Researcher: How does a binder grip a patch where long, positively charged lysines and arginines lie among glutamines, glycines and a few aliphatic side chains? That is the problem posed by this site on uL24, a large ribosomal subunit protein from the Terrabacteria group.

The target sequence is: MYIKKGDKVQVLSGKDRGKQGVVLRALPAENKVVVEGVSVVKKAVKPNAANQQGGIVSQEAPIDASNVNLVCPECGKVTRVGHEKDGKNKLRVCKKCGHKF

The starting binder, a nanobody, is: QVQLAESGGGLVQPGGSLRLSCSASGGTDGINYMGWYRQAPGKQRELVASINDFDGTTTNYADSVKGRFTISRDNVEKRVYLEMNNLKPEDTAVYYCNAQVFIDDYWGQGTQVTVSS

Predicted complex (target, then binder):
Amino acid sequence: MYIKKGDKVQVLSGKDRGKQGVVLRALPAENKVVVEGVSVVKKAVKPNAANQQGGIVSQEAPIDASNVNLVCPECGKVTRVGHEKDGKNKLRVCKKCGHKF
Amino acid sequence: QVQLAESGGGLVQPGGSLRLSCSASGGTDGINYMGWYRQAPGKQRELVASINDFDGTTTNYADSVKGRFTISRDNVEKRVYLEMNNLKPEDTAVYYCNAQVFIDDYWGQGTQVTVSS
């Protein structure tokens, strides 16, 4: 999986199609990402000693990494990426402008 | 199938100003990027300025135009503008409007800008 925490992405399909957000977490083992403002679900938090009221909170659920494309930090376009090695480092190459990141 | 129409090009003296406009029509839902590119004779098309929707509004400018050109957008009418000030002969080119819908690029036919005494 080439998507990293902090990347800007756009959702390709589903109810959140077209939304853009920052990757909050990458889950490589599951090939999933958590994207700010995407796939938001409500979760009940039960009362406990620290919070006797409980309540409903909103959280982003993981989505398949295949359902997002990167937003290039240089040109700002939604893009697929190529790959290039720079010594031990793997760089992602924007297919719209060629920027390496 | 977005359709783009440029206007505002023309002949201007060095030091002058022009305002380019580009309107988008057709399937404009999902436009996430609009920008201006230019191509001078014998050169490759190059980015001049762009604007996208991430984090409210993000703009990008070529180094050669920073401080002289300003890009802006009307999201309601799906229109983008390029205010060009302090124009120089090296700004002479055909200027193209560009839009992205999801990952697909669309281009206008171009408008000529000529900066000459």

Modeller: Every structure and binding verdict here comes from computation, with no measurements behind it. Numbering runs sequentially along each chain, without an antibody scheme. Each variant is compared with the parent sequence, meaning the best design so far.

Researcher: The binder's Q100, in CDR3, rests against target K77 and V78 and hydrogen-bonds to the V78 backbone. Is the Q100N variant a weaker or stronger partner?

Modeller: Much weaker, it is predicted, with no reliable bound structure. Asparagine keeps the amide but is one carbon shorter, so in these surroundings it may struggle to reach the backbone.

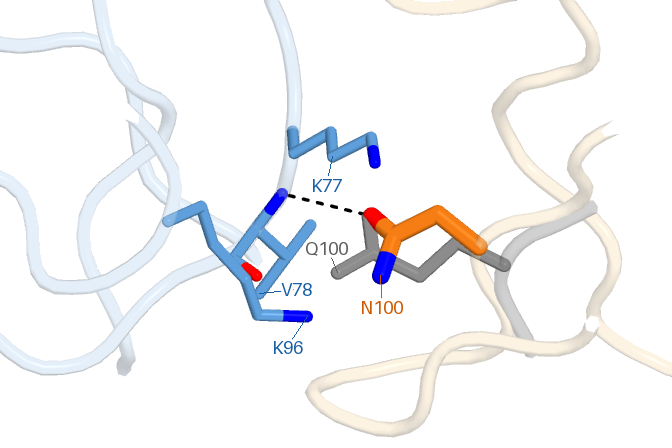
Q100N beside target K77, V78 and K96, with the old side chain gray, the new one orange and target residues blue. In every panel, a dashed line is a polar contact in that particular model; the text follows the consensus of the predictions, so the two can differ.

Researcher: Binder N32, in CDR1, grazes target Q10, Q20 and V78, while D53, in CDR2, has no lasting contact. N32L with D53L: good idea or bad idea?

Modeller: Bad idea; predicted binding drops sharply, and no convincing complex forms. Both edits replace polar groups with hydrocarbon, but their effects cannot be separated.

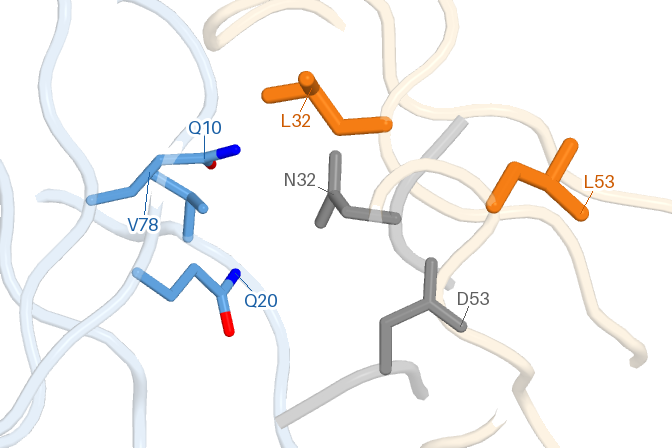
N32L and D53L with target Q10, Q20 and V78.

Researcher: The binder's Y33, in CDR1, lies against target G76 and K77. What is the net effect of Y33F?

Modeller: Essentially none on computed binding. Phenylalanine covers the same two residues, which suggests the hydroxyl adds little. The parent sequence stays.

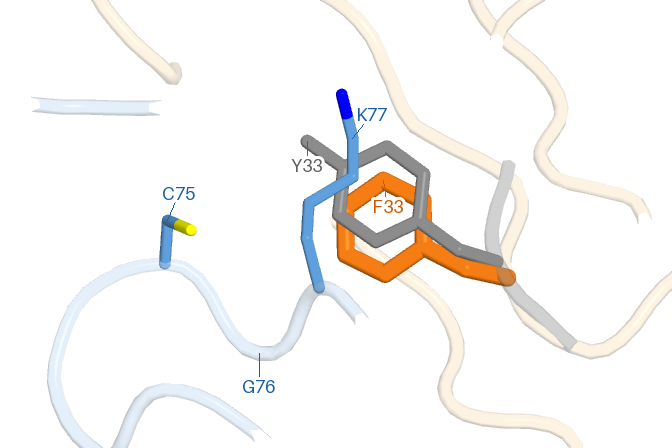
Y33F beside target C75, G76 and K77.

Researcher: In the binder's CDR3, I103 contacts target T79 and R80 and makes a backbone hydrogen bond to K96. D105 forms salt bridges with target K77 and K96. Do I103F and D105Y together push affinity up or down?

Modeller: Far down, by prediction, and the binder has no dependable placement. Losing the carboxylate between two lysines is a plausible cause, though the ring at 103 could also contribute.

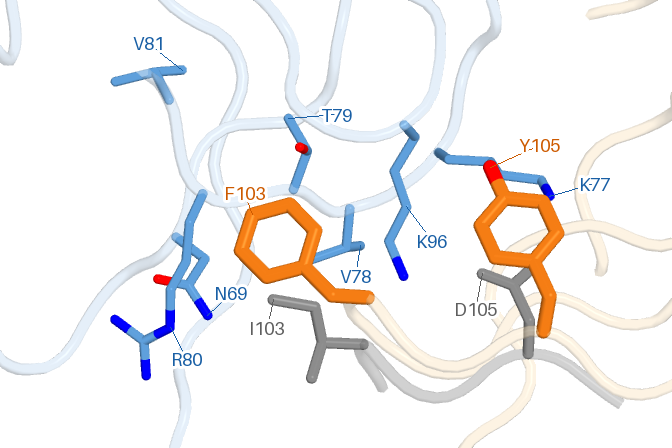
I103F and D105Y laid onto the parent's pose, near target K77, T79, R80 and K96.

Researcher: Judge Y33F combined with S50R, where the binder's Y33 covers target G76 and K77 and its CDR2 residue S50 just brushes C75. Does binding drop?

Modeller: Yes, it is expected to drop steeply, leaving no trustworthy complex. Since Y33F alone is neutral, suspicion falls on the arginine, which may crowd the target loop and adds positive charge near its K77.

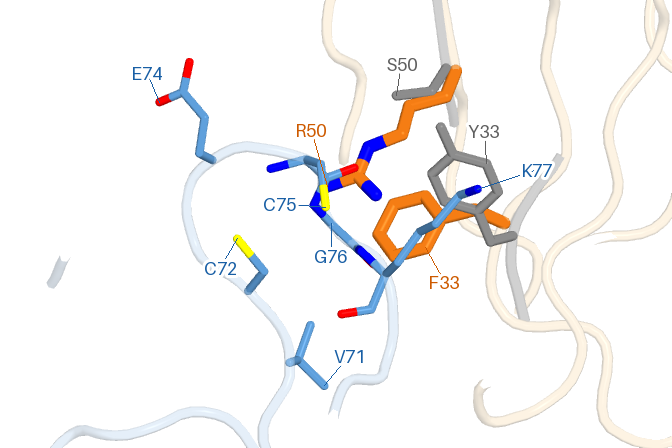
Y33F and S50R laid onto the parent's pose, near target E74, C75, G76 and K77.

Researcher: Does I103R, replacing the binder's isoleucine beside target T79 and R80, give better affinity than the parent sequence?

Modeller: No, poorer predicted affinity. The arginine keeps the backbone bond to target K96 and lies along N69, V78 and R80, while binder F54 trades target K8 for G18 and K19. The new positive charge sits close to R80, and repulsion probably outweighs the extra contact.

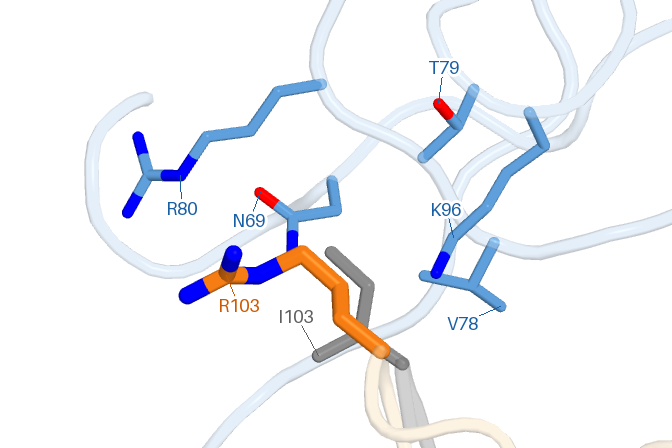
I103R among target N69, V78, T79, R80 and K96.

Researcher: Binder F54, in CDR2, leans on target K8, Q20 and G21, and F102, in CDR3, on Q10 and R17. Is the F54Y and F102V variant a weaker or stronger partner?

Modeller: Far weaker, the prediction says, with no settled binding mode. Valine offers much less surface than a ring, which may matter at 102, but neither edit is isolated.

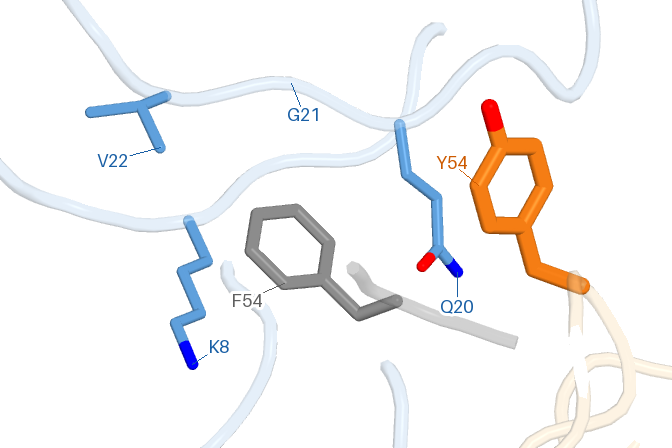
F54Y laid onto the parent's pose, near target K8, Q20, G21 and V22.

Researcher: The binder's N32 only skims target Q10, Q20 and V78. Is N32D a good or bad idea?

Modeller: Bad idea; modelled binding falls heavily and the docking becomes uncertain. Aspartate has nearly the same shape, but cannot donate a side-chain hydrogen bond and brings a charge among neutral neighbours. A basic target evidently need not welcome acid everywhere.

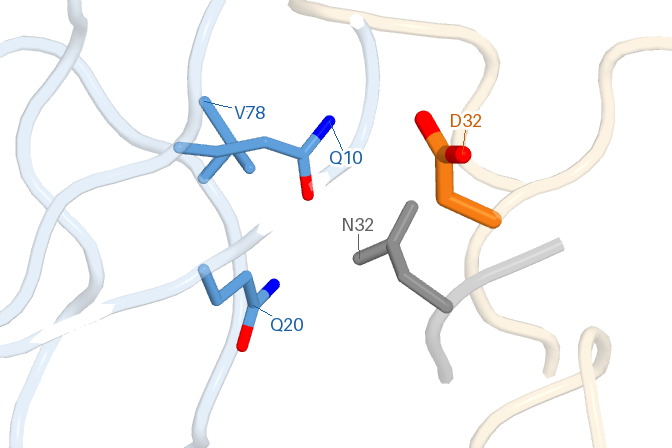
N32D beside target Q10, Q20 and V78.

Researcher: What is the net effect of Y33S with F54Y, changing the binder's rings against target G76 and K77 and against K8, Q20 and G21?

Modeller: No net effect is predicted, so the parent sequence stands. S33 hardly reaches its neighbours, and Y54 lies on target K19 and Q20. Binder N32 gains a hydrogen bond to Q10 and contact with V78, and binder S50 bonds to the C75 backbone, while binder N60 loses its bond to the E74 backbone. The gains may offset the losses.

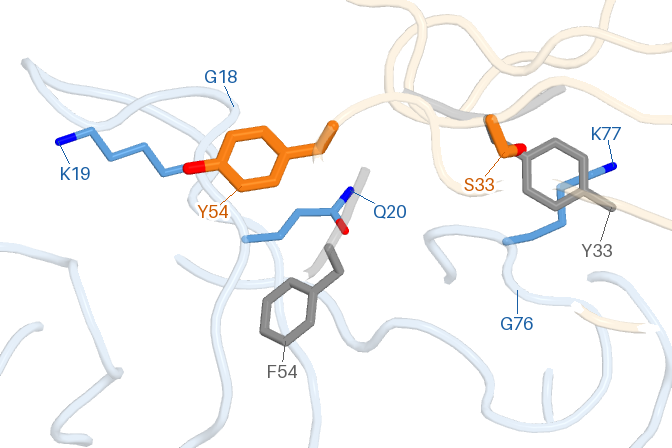
Y33S and F54Y, with the old binder laid onto the new pose, near target K19, Q20, G76 and K77.

Researcher: Binder G30, in CDR1, makes no consistent contact with the target. Does G30F move affinity up or down?

Modeller: Up, according to the prediction, and this becomes the parent sequence. The new ring settles on target R17 and G18, and binder F102 adds contact with L12. An arginine's flat side chain and a glycine's exposed backbone both suit an aromatic face, which likely explains the gain.

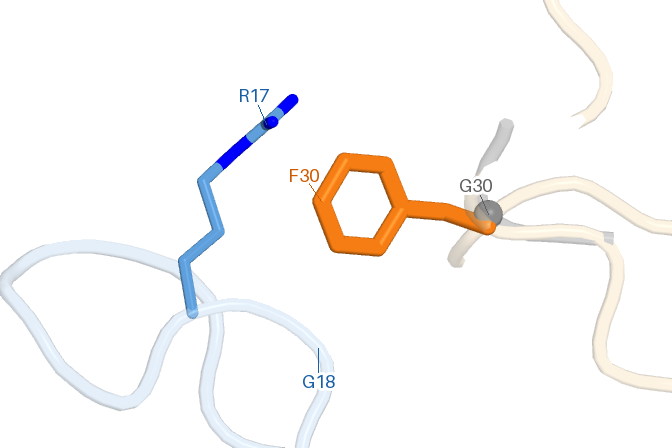
G30F beside target R17 and G18.

Researcher: The binder's F54 now touches target K8, Q20, G21 and V22, and I103 still meets T79 and R80. Judge F54V with I103V: does binding drop?

Modeller: Yes, computed binding drops greatly. V54 retains only Q20, and V103 makes glancing contacts without the backbone bond to K96. The binder's framework Y37 also loses its hydrogen bond to target K77. Shrinking both side chains seems to loosen the wider interface.

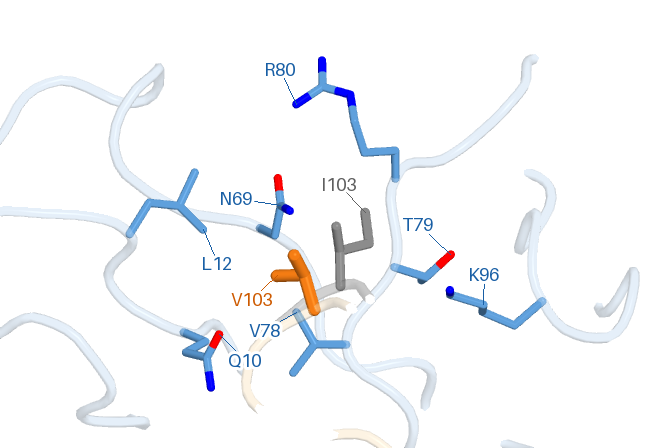
I103V with target L12, N69, V78, T79, R80 and K96.

Researcher: Binder N32 lightly touches target Q10, Q20 and V78, and F102 sits on Q10, L12, R17 and G18. Does N32Q with F102W improve affinity?

Modeller: No, predicted affinity is much poorer. Q32 stays marginal, W102 misses L12, and binder F30 loses R17, although binder D105 adds contact with K77. The bigger ring may compete with F30, but the glutamine could share the blame.

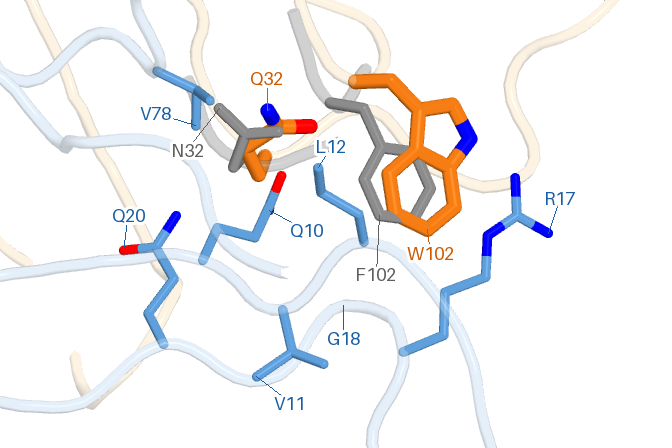
N32Q and F102W near target Q10, L12, R17, G18, Q20 and V78.

Researcher: F102V and I103N alter the binder's CDR3 pair that spans target Q10, L12, R17, G18, T79 and R80. Is that a weaker or stronger partner?

Modeller: Much weaker, it is predicted, with no credible bound arrangement. Removing hydrophobic surface from two adjacent positions probably leaves the loop too little to hold on with.

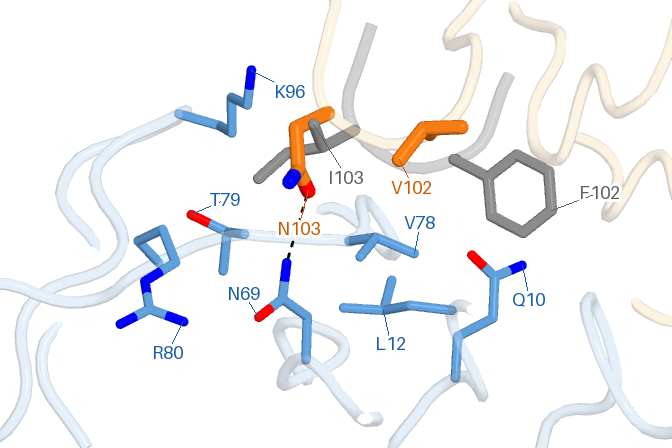
F102V and I103N near target Q10, L12, V78, T79, R80 and K96.

Researcher: Take F54L, at the binder's ring against target K8 and Q20 through V22, with I103P, beside T79 and R80. Good idea or bad idea?

Modeller: Bad idea; the predicted loss is large, and the binder shifts. L54 touches just G18, while P103 keeps only the backbone bond to K96. Binder F102 leaves Q10 for N69, V78 and T79, and binder Y37 and Q100 lose their hold on K77. Proline may reshape the loop, though both edits could contribute.

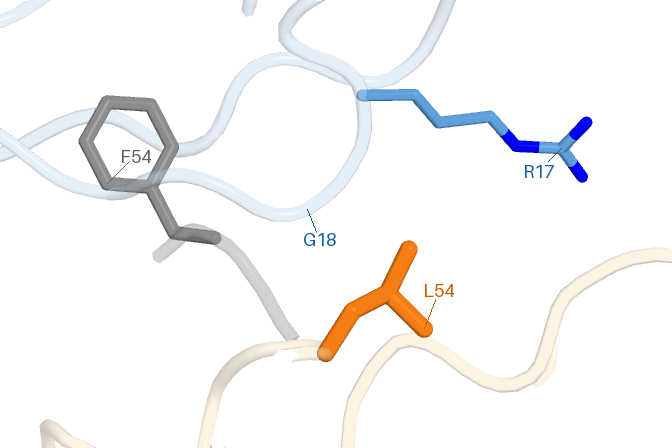
F54L, with the old binder laid onto the new pose, near target R17 and G18.

Researcher: What is the net effect of Y33F with F102Y, at the binder's rings over target G76 and K77 and over Q10, L12, R17 and G18?

Modeller: A net loss in modelled binding. F33 keeps its contacts and binder D105 adds one with K77. Y102 hydrogen-bonds to R17 but gives up its other partners, and binder F30 loses both R17 and G18. Y33F was neutral earlier, so the likelier cause is a new hydrogen bond bought at the expense of packing.

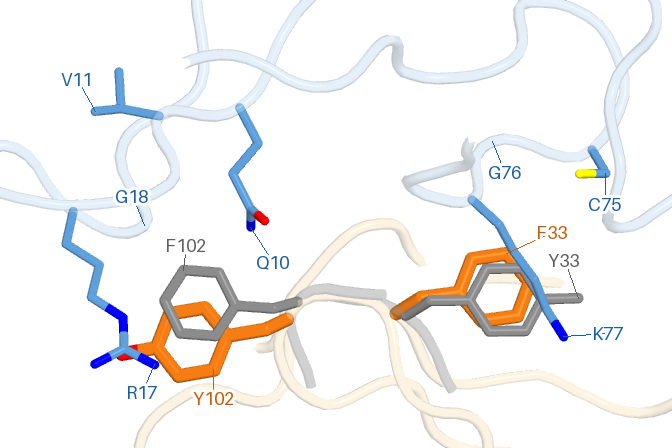
Y33F and F102Y near target Q10, R17, G18, G76 and K77.

Researcher: Binder Y33 rests on target G76 and K77, and S50 is at the fringe of C75. Do Y33H and S50G send affinity up or down?

Modeller: Down, by a wide predicted margin. H33 keeps both contacts and adds a hydrogen bond to the C75 backbone, while G50 has no steady partner. Binder N32 gains V78, binder F54 loses G21 and binder F102 loses G18. These small changes do not explain so large a fall.

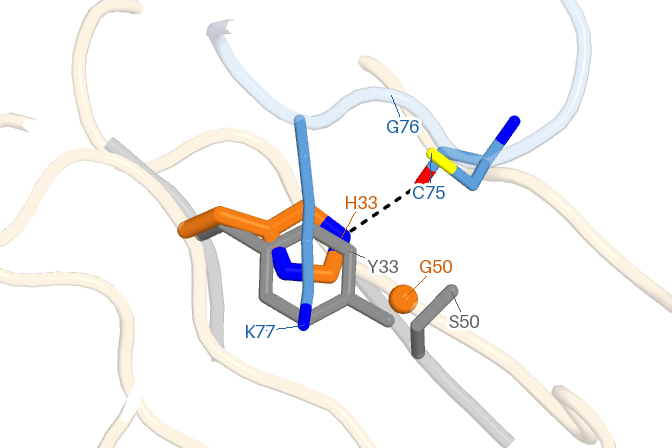
Y33H and S50G near target C75, G76 and K77.

Researcher: Judge Y33I with I103L, again at the binder positions facing target G76 and K77, and T79 and R80. Does binding drop?

Modeller: No, it is predicted to climb, making this the parent sequence. I33 preserves the tyrosine's contacts. L103 keeps those of isoleucine, including the backbone bond to K96, and adds N69 and V78. Binder N32 gains V78 as binder F54 loses G21. Leucine's different branching may fit better, but the credit belongs to the pair.

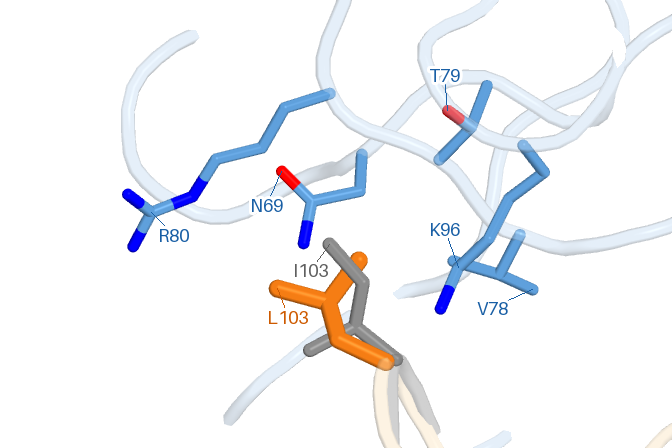
I103L among target N69, V78, T79, R80 and K96.

Researcher: Binder I33 lies on target G76 and K77, while Q100 contacts K77 and V78 and bonds to the V78 backbone. Does I33L with Q100N give better affinity?

Modeller: Yes, better predicted affinity, and both edits are kept. L33 holds the same contacts, and N100 retains K77 and the backbone bond, though not the packing against V78. Binder N32 exchanges its hydrogen bond to Q10 for bonds to Q20 and the G76 backbone. Q100N alone did badly in the starting design, so its effect seems to depend on its neighbours.

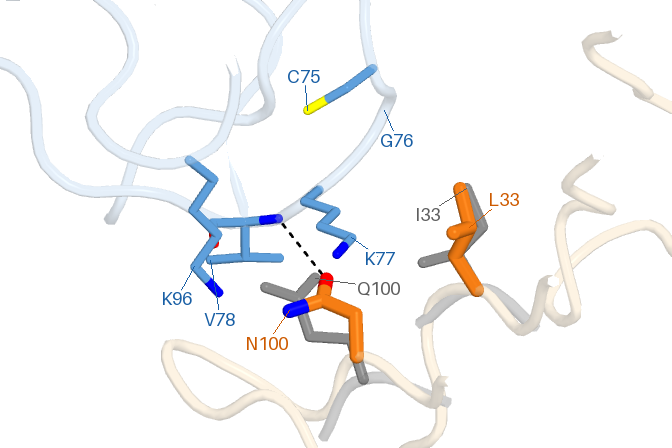
I33L and Q100N near target G76, K77, V78 and K96.

Researcher: Which design comes out best overall?

Modeller: That one, carrying G30F, Y33L, Q100N and I103L. It is predicted to bind far better than the start, with a confidently modelled interface.

Its sequence is: QVQLAESGGGLVQPGGSLRLSCSASGGTDFINLMGWYRQAPGKQRELVASINDFDGTTTNYADSVKGRFTISRDNVEKRVYLEMNNLKPEDTAVYYCNANVFLDDYWGQGTQVTVSS

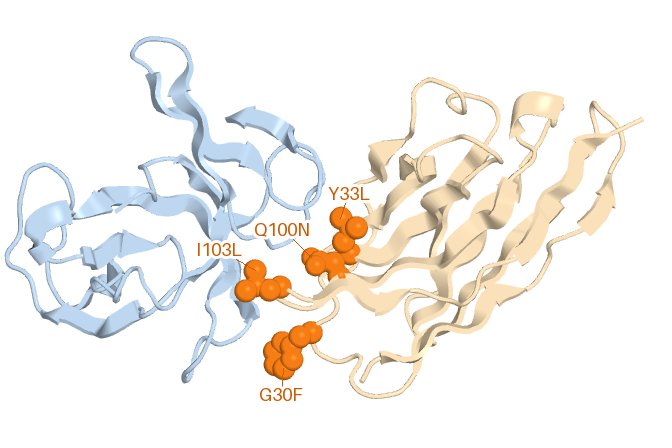
The final complex, with the target pale blue, the binder pale orange and side chains that differ from the start as orange spheres.

Researcher: So what does this target want from a binder?

Modeller: The predictions favor a polar network around target K77, flanked by hydrophobic packing. Binder Y37 and N98 hydrogen-bond to that lysine, and D105 pairs with both it and K96. Neutral amides at binder 32 and 100 bond to target Q20 and the backbone of G76 and V78, with the better length at 100 depending on context.

Phenylalanines at binder 30 and 102 share target R17 and G18. Leucine at 103 covers N69 and V78 through R80, with its backbone bonded to K96. Position 33 needs no ring, and leucine serves well over G76 and K77.

The clearest things to avoid are positive charge at binder 103, an acid at 32 and, probably, arginine at 50. Every variant that replaces F102 or D105, or shrinks 54 or 103, also fares worse in prediction, although those edits all come in pairs.